Interviewer: What is the target, and where does the binder sit?

Designer: It is a YbjN domain-containing protein from Phnomibacter, possibly just one domain of it. The minibinder lays its first and third helices across the target's strands and neighbouring, largely acidic loops. Every structure and outcome here is computed, with nothing measured in an assay.

Interviewer: The target sequence is: MKYIFYILLLLLPASMQAQTKTETAKPGKLSSLIGKTGYEFTKTDGDIYVTKVEGKHNKEIYLIATESEGMVVLFSIVQEKAGATISVQQMKQLMKLALDLDRIKVGLDDEDETLMVRVDFSSRTLDAQELTEGLDQIGVAADEAYAIIQKK

The starting binder is: MKTKFEILIAILDLAQKLAKKYKETGGSPDFMSDEDRQRRDDLLEEAEKLGNSSQASALLRFFLRRIMRRR

This is the structural model for those sequences.
């Protein structure tokens, strides 16, 4: 079972190195598209893009875009450790919101229950229109989730 | 220190540096130097003074967790 893969790995070091290097160099998709979205992003020293938008309820919504391992991820942190303080009614409203959204996931992080909204795209198929729509949708979702957790 | 936005950028720059170090050390749990920890603590303290420590802390953990563990 592993014997052919094992032998091929040992016998094709240059091919494996080239493929590894190709994957390391592939994150050009987000950088090539982000300037076409109409958002003014600040890029970190790496490949993380950040912008601030204002929603109806939250004046400081940060939209984060990053690319790694063939995926572009857009997300926004709504509230750190929100799971410790939100009510059952708020949780139901967040679940209804998540079902109502076209592509955006709403959820609590499994480590500390930070509330965030997120969408993942394949880098290979992503284009500027879909990226722009995803950013618009993350901004709306983050604002609506914020409004839900601000209500008692 | 600067604005809330500039602190978040600095936090994200730190997270990317640490992700690179984690990969370069082969996933060693001791990848952060004392200098790295001090930088983190200073940035989070500045974020607390500006009122965005929750955002800053969550972003740092999100990127570090994403690199250090499978999803």
């Amino acid at each position: 079972m592993k014997y052919i893969f094992y032998i091929l790995l040992l016998l094709l070091p240059a091919s494996m190195q080239a493929q590894t290097k190709t994957e390391t160099a592939k994150p050009g998709k987000l950088s090539s598209l982000i300037g076409k979205t109409g958002y003014e992003f600040t890029k970190t020293d790496g490949d993380i893009y950040v912008t601030k938008v204002e929603g109806k309820h939250n004046k400081e919504i940060y939209l984060i875009a990053t690319e790694s391992e063939g995926m572009v991820v857009l997300f926004s942190i709504v509230q750190e450790k929100a799971g410790a303080t939100i009510s059952v009614q708020q949780m139901k409203q967040l679940m209804k919101l998540a079902l109502d959204l076209d592509r955006i996931k709403v959820g609590l992080d499994d480590e500390d229950e930070t509330l965030m909204v997120r969408v993942d795209f394949s880098s290979r198929t992503l284009d500027a229109q879909e990226l722009t729509e995803g950013l618009d949708q993350i901004g709306v979702a983050a604002d609506e989730a914020y409004a839900i957790i601000q209500k008692k | 220190m600067k604005t809330k936005f500039e602190i978040l950028i600095a936090i994200l720059d730190l997270a990317q540096k640490l992700a690179k170090k984690y990969k370069e050390t082969g996933g060693s749990p001791d990848f952060m130097s004392d200098e790295d920890r001090q930088r983190r603590d200073d940035l989070l303290e500045e974020a607390e003074k500006l009122g965005n420590s929750s955002q800053a802390s969550a972003l740092l953990r999100f990127f570090l967790r994403r690199i250090m563990r499978r999803r």

Each round changes the best design so far and is judged against it. How do you rate Gln16Ile + Arg70Gln?

Designer: Beneficial, by prediction, and both carry forward. In the first helix, binder Ile16 gives up glutamine's hydrogen bonds to target Thr44 and Gly46 but packs against Asp45, Gly46 and Ile48. In the tail, Gln70 rests on target Glu69, where arginine had no steady partner. Either change could be responsible.

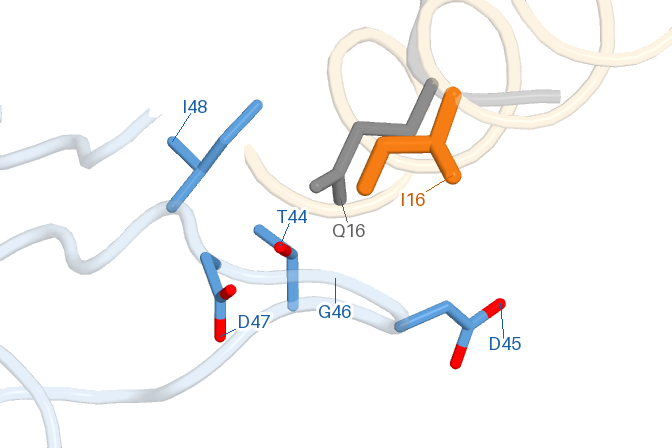
Gln16Ile near target Thr44, Asp45, Gly46 and Ile48, with the old side chain gray, the new orange and target residues blue. Only one of the repeated predictions is pictured each time, with dashes for its possible hydrogen bonds; a bond that most other predictions lack is treated as absent in the text.

Interviewer: I need something at least as good. Does Ser54Gly clear that bar?

Designer: It is predicted to surpass it, so it stays. This third-helix position loses its hydrogen bond to target Glu80's backbone, while binder Arg65 gains a salt bridge to target Asp110. Removing the side chain may let the helix settle differently.

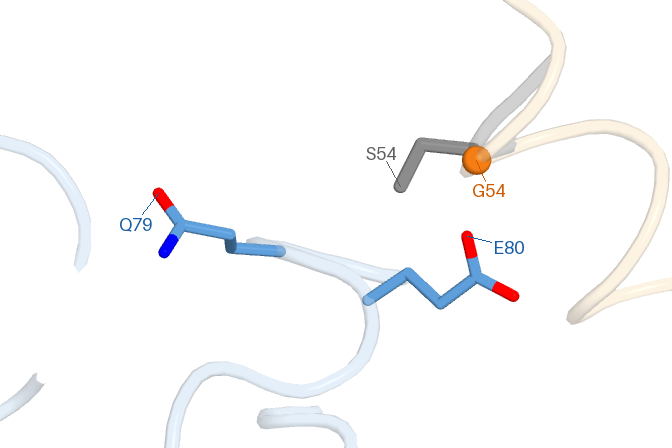
Ser54Gly beside target Gln79 and Glu80.

Interviewer: Would Phe5Tyr + Leu8Glu raise or lower binding?

Designer: Lower it sharply, the model predicts, so both are dropped. Binder Phe5 lay against target Thr42, Val50, Thr51, Lys52 and Tyr62, with Leu8 also on Tyr62. The variant cannot be placed reliably. Burying a hydroxyl or a charge there is plausibly costly.

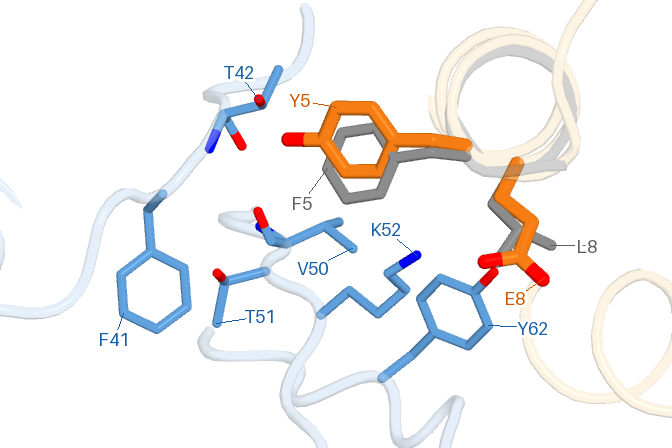
Phe5Tyr + Leu8Glu laid onto the earlier pose, near target Thr42, Val50 and Tyr62.

Interviewer: Is binding preserved with Ile9His + Phe63Gln + Arg65Asn?

Designer: No, predicted binding falls steeply, with no dependable pose, and we discard them. Binder Ile9 covered target Thr42 and Val50, Phe63 covered Ile48, Ile64, Thr66 and Phe75, and Arg65 paired with Asp109, Asp110 and Glu111. Hydrophobic packing and a complementary charge go together, so the blame cannot be divided.

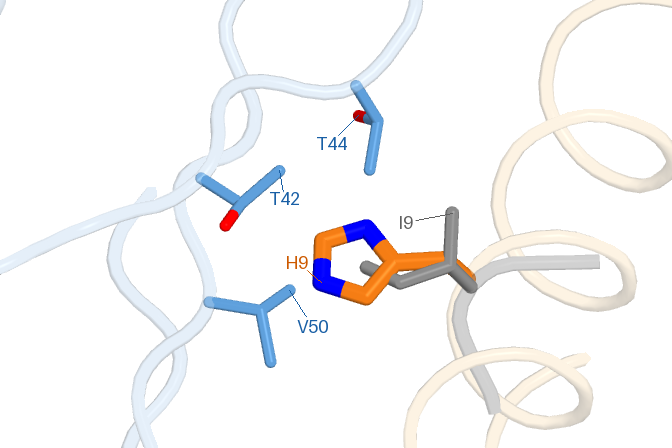
Ile9His with target Thr42, Thr44 and Val50.

Interviewer: Would Leu12Tyr hold the target more firmly?

Designer: Far less firmly, by prediction, so leucine remains. Binder Leu12 nestles against target Thr44 and Ile48, whereas tyrosine yields no trustworthy pose. As this is a lone change, I infer that the space cannot accommodate a large, polar-tipped ring.

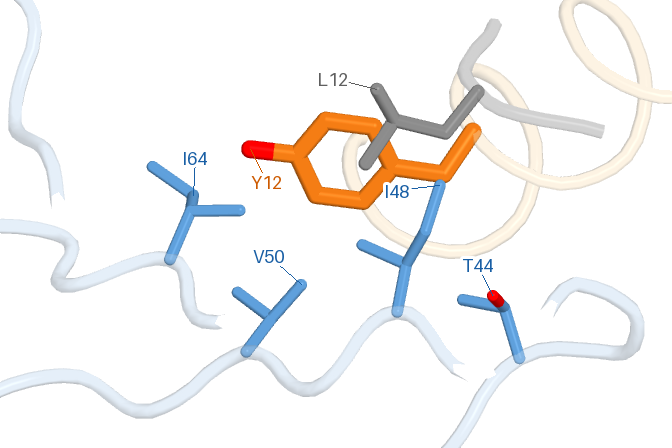
Leu12Tyr among target Thr44, Ile48, Val50 and Ile64.

Interviewer: Leu59Asn + Arg65Tyr + Arg66His: good idea or bad?

Designer: Bad; modelled binding drops heavily, and none is kept. Binder Asn59 only grazes target Ile64, Phe75 and Ile77, which leucine packed against. Tyr65 forfeits the salt bridges to the acidic loop, and His66 the hydrogen bond to target Ser68. The binder shifts, and a new salt bridge from its Arg61 to target Asp109 evidently cannot compensate.

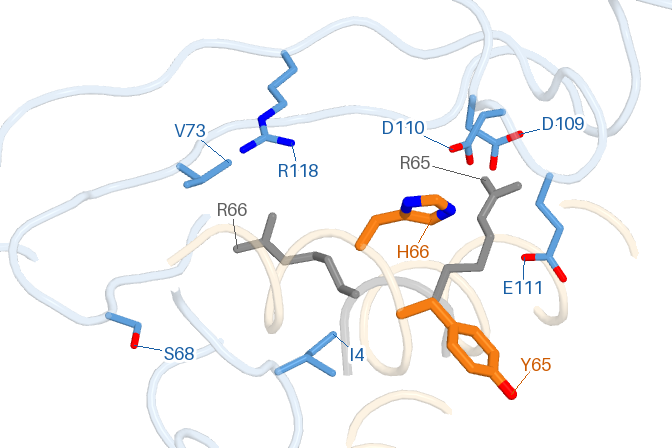
Arg65Tyr + Arg66His near target Ser68, Asp109, Asp110, Glu111 and Arg118.

Interviewer: What is your rating for Gly54Leu + Ser57Arg + Gln70Glu?

Designer: Very harmful in the prediction, so we leave them. The contacts look attractive: binder Leu54 packs on target Glu80, and Arg57 replaces a hydrogen bond to it with a salt bridge. Glu70 hydrogen-bonds to target Ser68 but brings negative charge beside Glu69. That repulsion, or crowding near Glu80, may outweigh the gains.

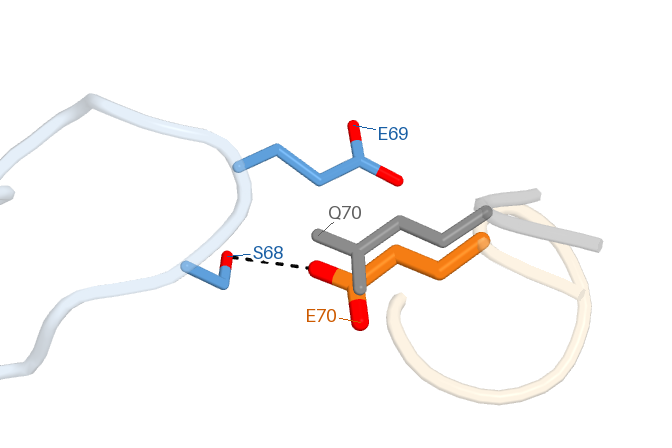
Gln70Glu beside target Ser68 and Glu69.

Interviewer: Does Phe5Ile + Leu12Ile + Asp13Asn at least match the best design so far?

Designer: Yes, it is expected to exceed it, and all carry forward. Binder Ile5 covers less than phenylalanine did, just target Val50 and Thr51, while Ile12 retains Thr44 and Ile48. Asn13 keeps the hydrogen bond to target Asp45's backbone without aspartate's repelling charge. That relief is an appealing explanation, but it is not tested alone.

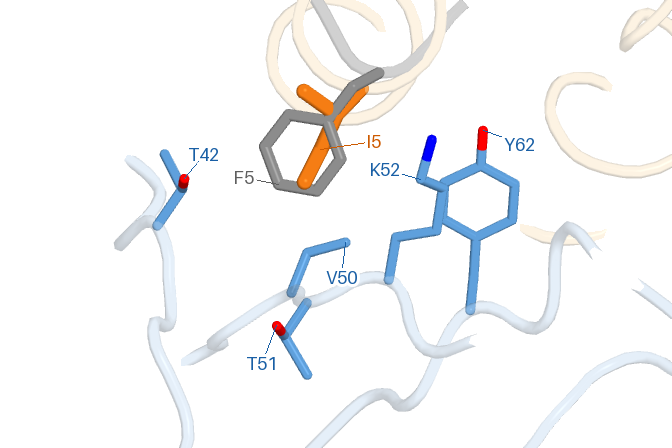
Phe5Ile with target Thr42, Val50, Thr51, Lys52 and Tyr62.

Interviewer: Should Gln55Ile + Leu60Tyr + Phe62Tyr move binding up or down?

Designer: Neither; predicted binding is about level, so we do not adopt them. Binder Ile55 keeps target Tyr62 but loses the packing and backbone hydrogen bond with Ile77. Position 60 has no steady partner either way. The binder's Tyr62 sits on target Phe75 and Met116, as its phenylalanine did.

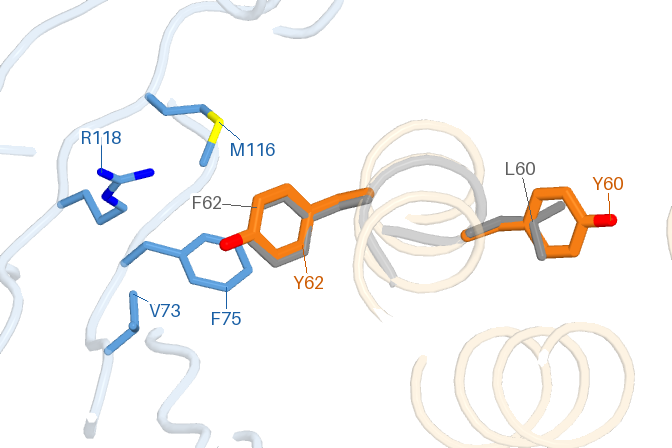
Phe62Tyr + Leu60Tyr near target Val73, Phe75, Met116 and Arg118.

Interviewer: Does binding survive Lys4Ile + Ile16Trp + Arg61Lys?

Designer: It is greatly reduced in the model, so they are rejected. Binder Ile4 trades a salt bridge with target Glu60 for packing on Tyr62. Trp16 lies on target Asp45 and Gly46, leaving Ile48, and binder Gln70 loses its hydrogen bond to target Ser68. These losses seem to outweigh Lys61's salt bridges to target Glu80 and Asp112, which arginine lacked in the best design so far.

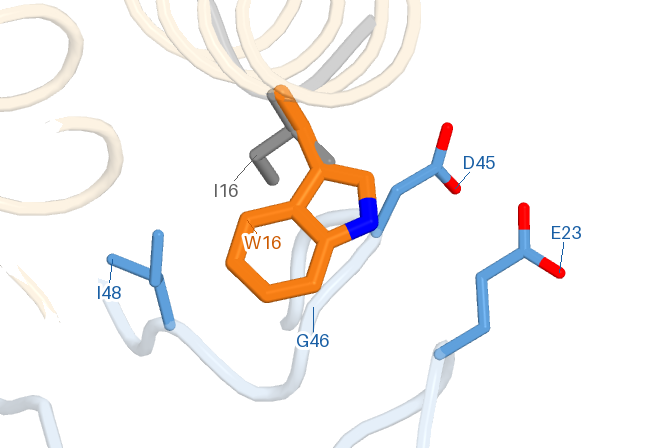
Ile16Trp near target Asp45, Gly46 and Ile48, with the old binder laid onto the new pose.

Interviewer: Would Phe63Leu give a firmer grip?

Designer: No, a weaker one is predicted, so phenylalanine stays. Leucine still reaches target Ile48 and Phe75, but not Ile64 or Thr66. The pose moves: binder Ala58 meets target Glu80, while Gln55 leaves target Tyr62 and Arg66 loses Ser68. Apparently this spot needs the ring's breadth as well as its hydrophobicity.

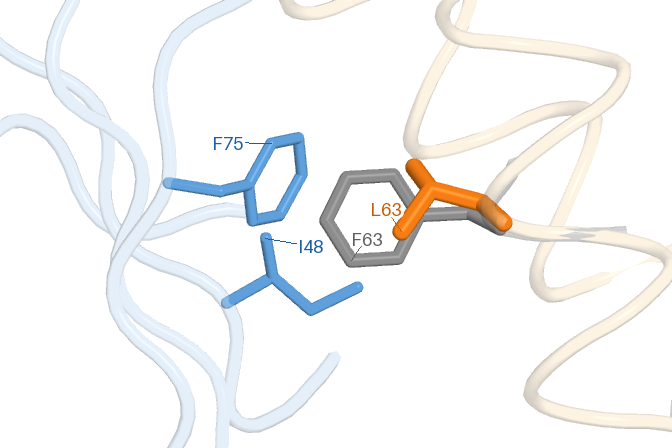
Phe63Leu with target Ile48 and Phe75, the old binder laid onto the new pose.

Interviewer: Is Asn52Ile + Gln55Ile a good idea or a bad one?

Designer: Neither, really; computed binding holds steady, and the pair is set aside. Binder Ile52 only brushes target Tyr62, where asparagine had no steady contact. Ile55 again keeps that tyrosine and loses Ile77, while binder Ile5 swaps target Val50 for Thr42. Extra hydrophobicity seems to buy little here.

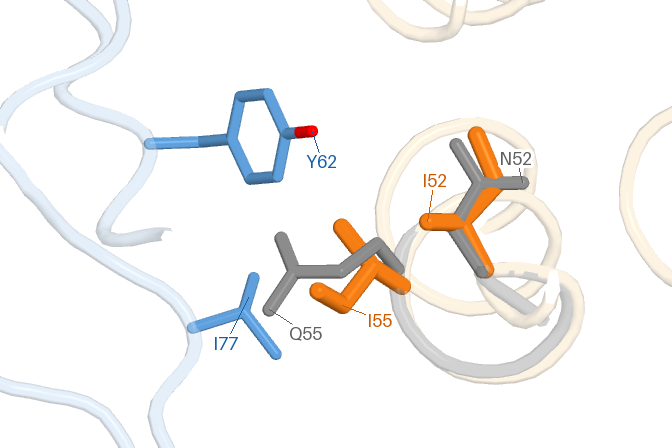
Asn52Ile + Gln55Ile near target Tyr62 and Ile77.

Interviewer: How would you rate Ile9Val?

Designer: Neutral, by prediction, so we keep isoleucine. Valine reaches the same target residues, Thr42, Thr44 and Val50, although binder Ile5 slips off Val50. The extra carbon appears dispensable.

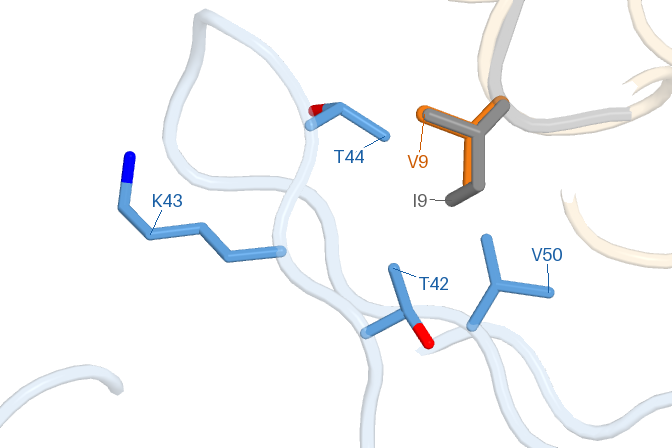
Ile9Val with target Thr42, Lys43, Thr44 and Val50.

Interviewer: Does Arg71Lys meet the standard of the best design so far?

Designer: It is predicted to match it, so arginine stays. Both side chains are positive, and from the binder's very end both scarcely reach target Glu69.

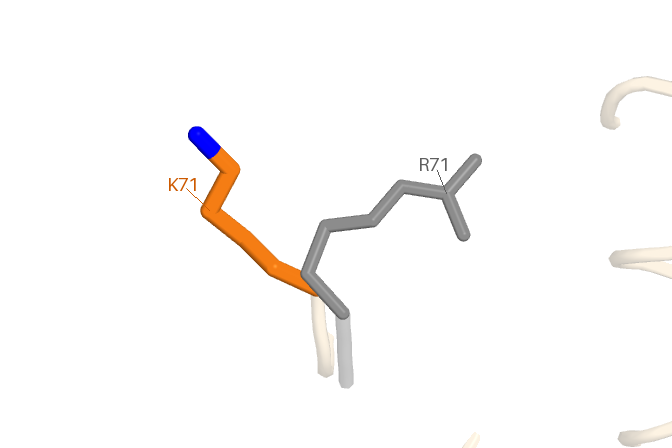
Arg71Lys, with no target residue close enough to be drawn.

Interviewer: Would Gln55Ile alone raise or lower binding?

Designer: Neither, the model suggests, and it is not retained. This time isoleucine packs against both target Tyr62 and Ile77, losing only the backbone hydrogen bond. That bond seems optional.

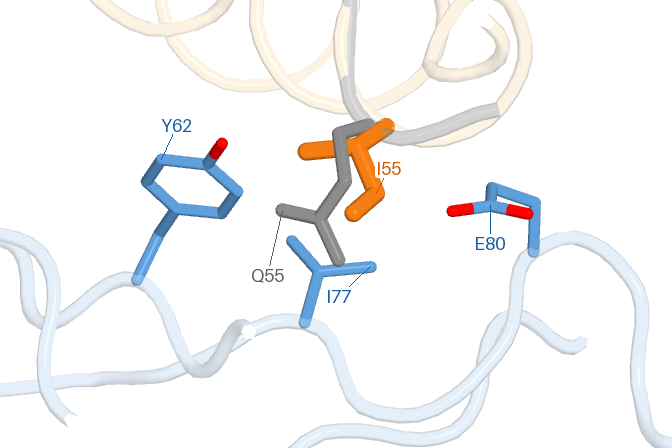
Gln55Ile near target Tyr62, Ile77 and Glu80.

Interviewer: Is binding preserved with Ile9Val + Phe62Tyr?

Designer: Yes, essentially, in the prediction, so the best design so far stands. Binder Val9 keeps target Thr42, Thr44 and Val50, and the new tyrosine keeps Phe75 and Met116. Binder Ile5 exchanges target Val50 for Lys52. Both changes look tolerable, as before.

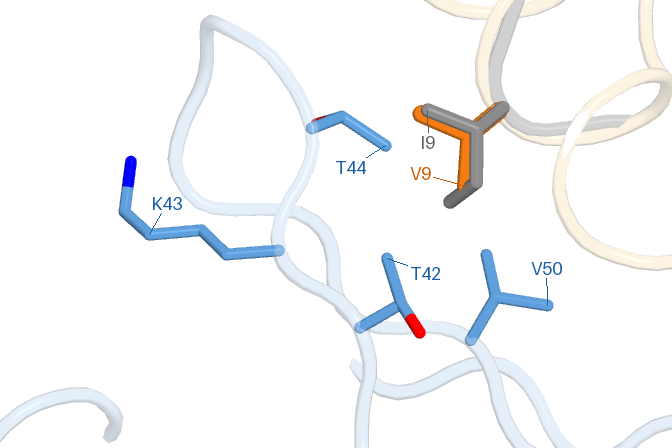
Ile9Val beside target Thr42, Lys43, Thr44 and Val50.

Interviewer: Which design is best overall?

Designer: The one carrying Phe5Ile + Leu12Ile + Asp13Asn + Gln16Ile + Ser54Gly + Arg70Gln. It is predicted to bind far better than the start, with a confidently modelled interface.

Its sequence is: MKTKIEILIAIINLAIKLAKKYKETGGSPDFMSDEDRQRRDDLLEEAEKLGNSGQASALLRFFLRRIMRQR

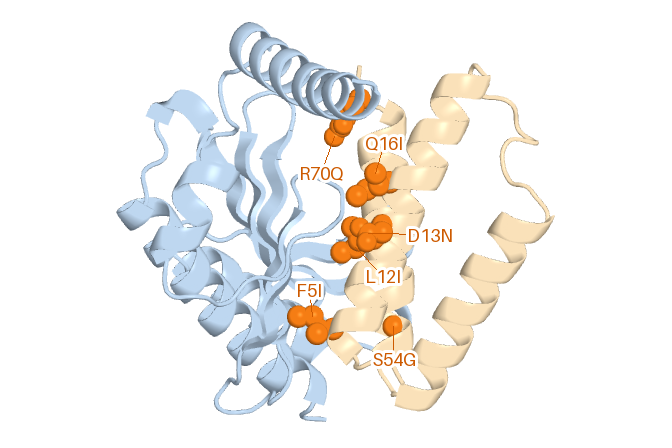
The final complex, target pale blue and binder pale orange, with side chains that differ from the start as orange spheres.

Interviewer: So what does this target want from a binder?

Designer: The predictions favor compact hydrophobic side chains at binder positions 5, 8, 9, 12 and 16, covering target Ile48, Val50, Tyr62 and their neighbours. On the third helix, they favor Leu59 and aromatic rings at 62 and 63 around target Phe75, with glycine over serine at 54.

At the edges, the favored design sets binder Lys4 against target Glu60 and Arg65 against Glu111, with neutral Asn13 and Gln70 beside Asp45 and Glu69. Positions 55 and 71 look forgiving.

The clearest predicted things to avoid are tyrosine at 12 and shrinking Phe63 to leucine. Combined changes also caution against polar groups in the hydrophobic patch, tryptophan at 16, and negative charge beside the target's acidic loops.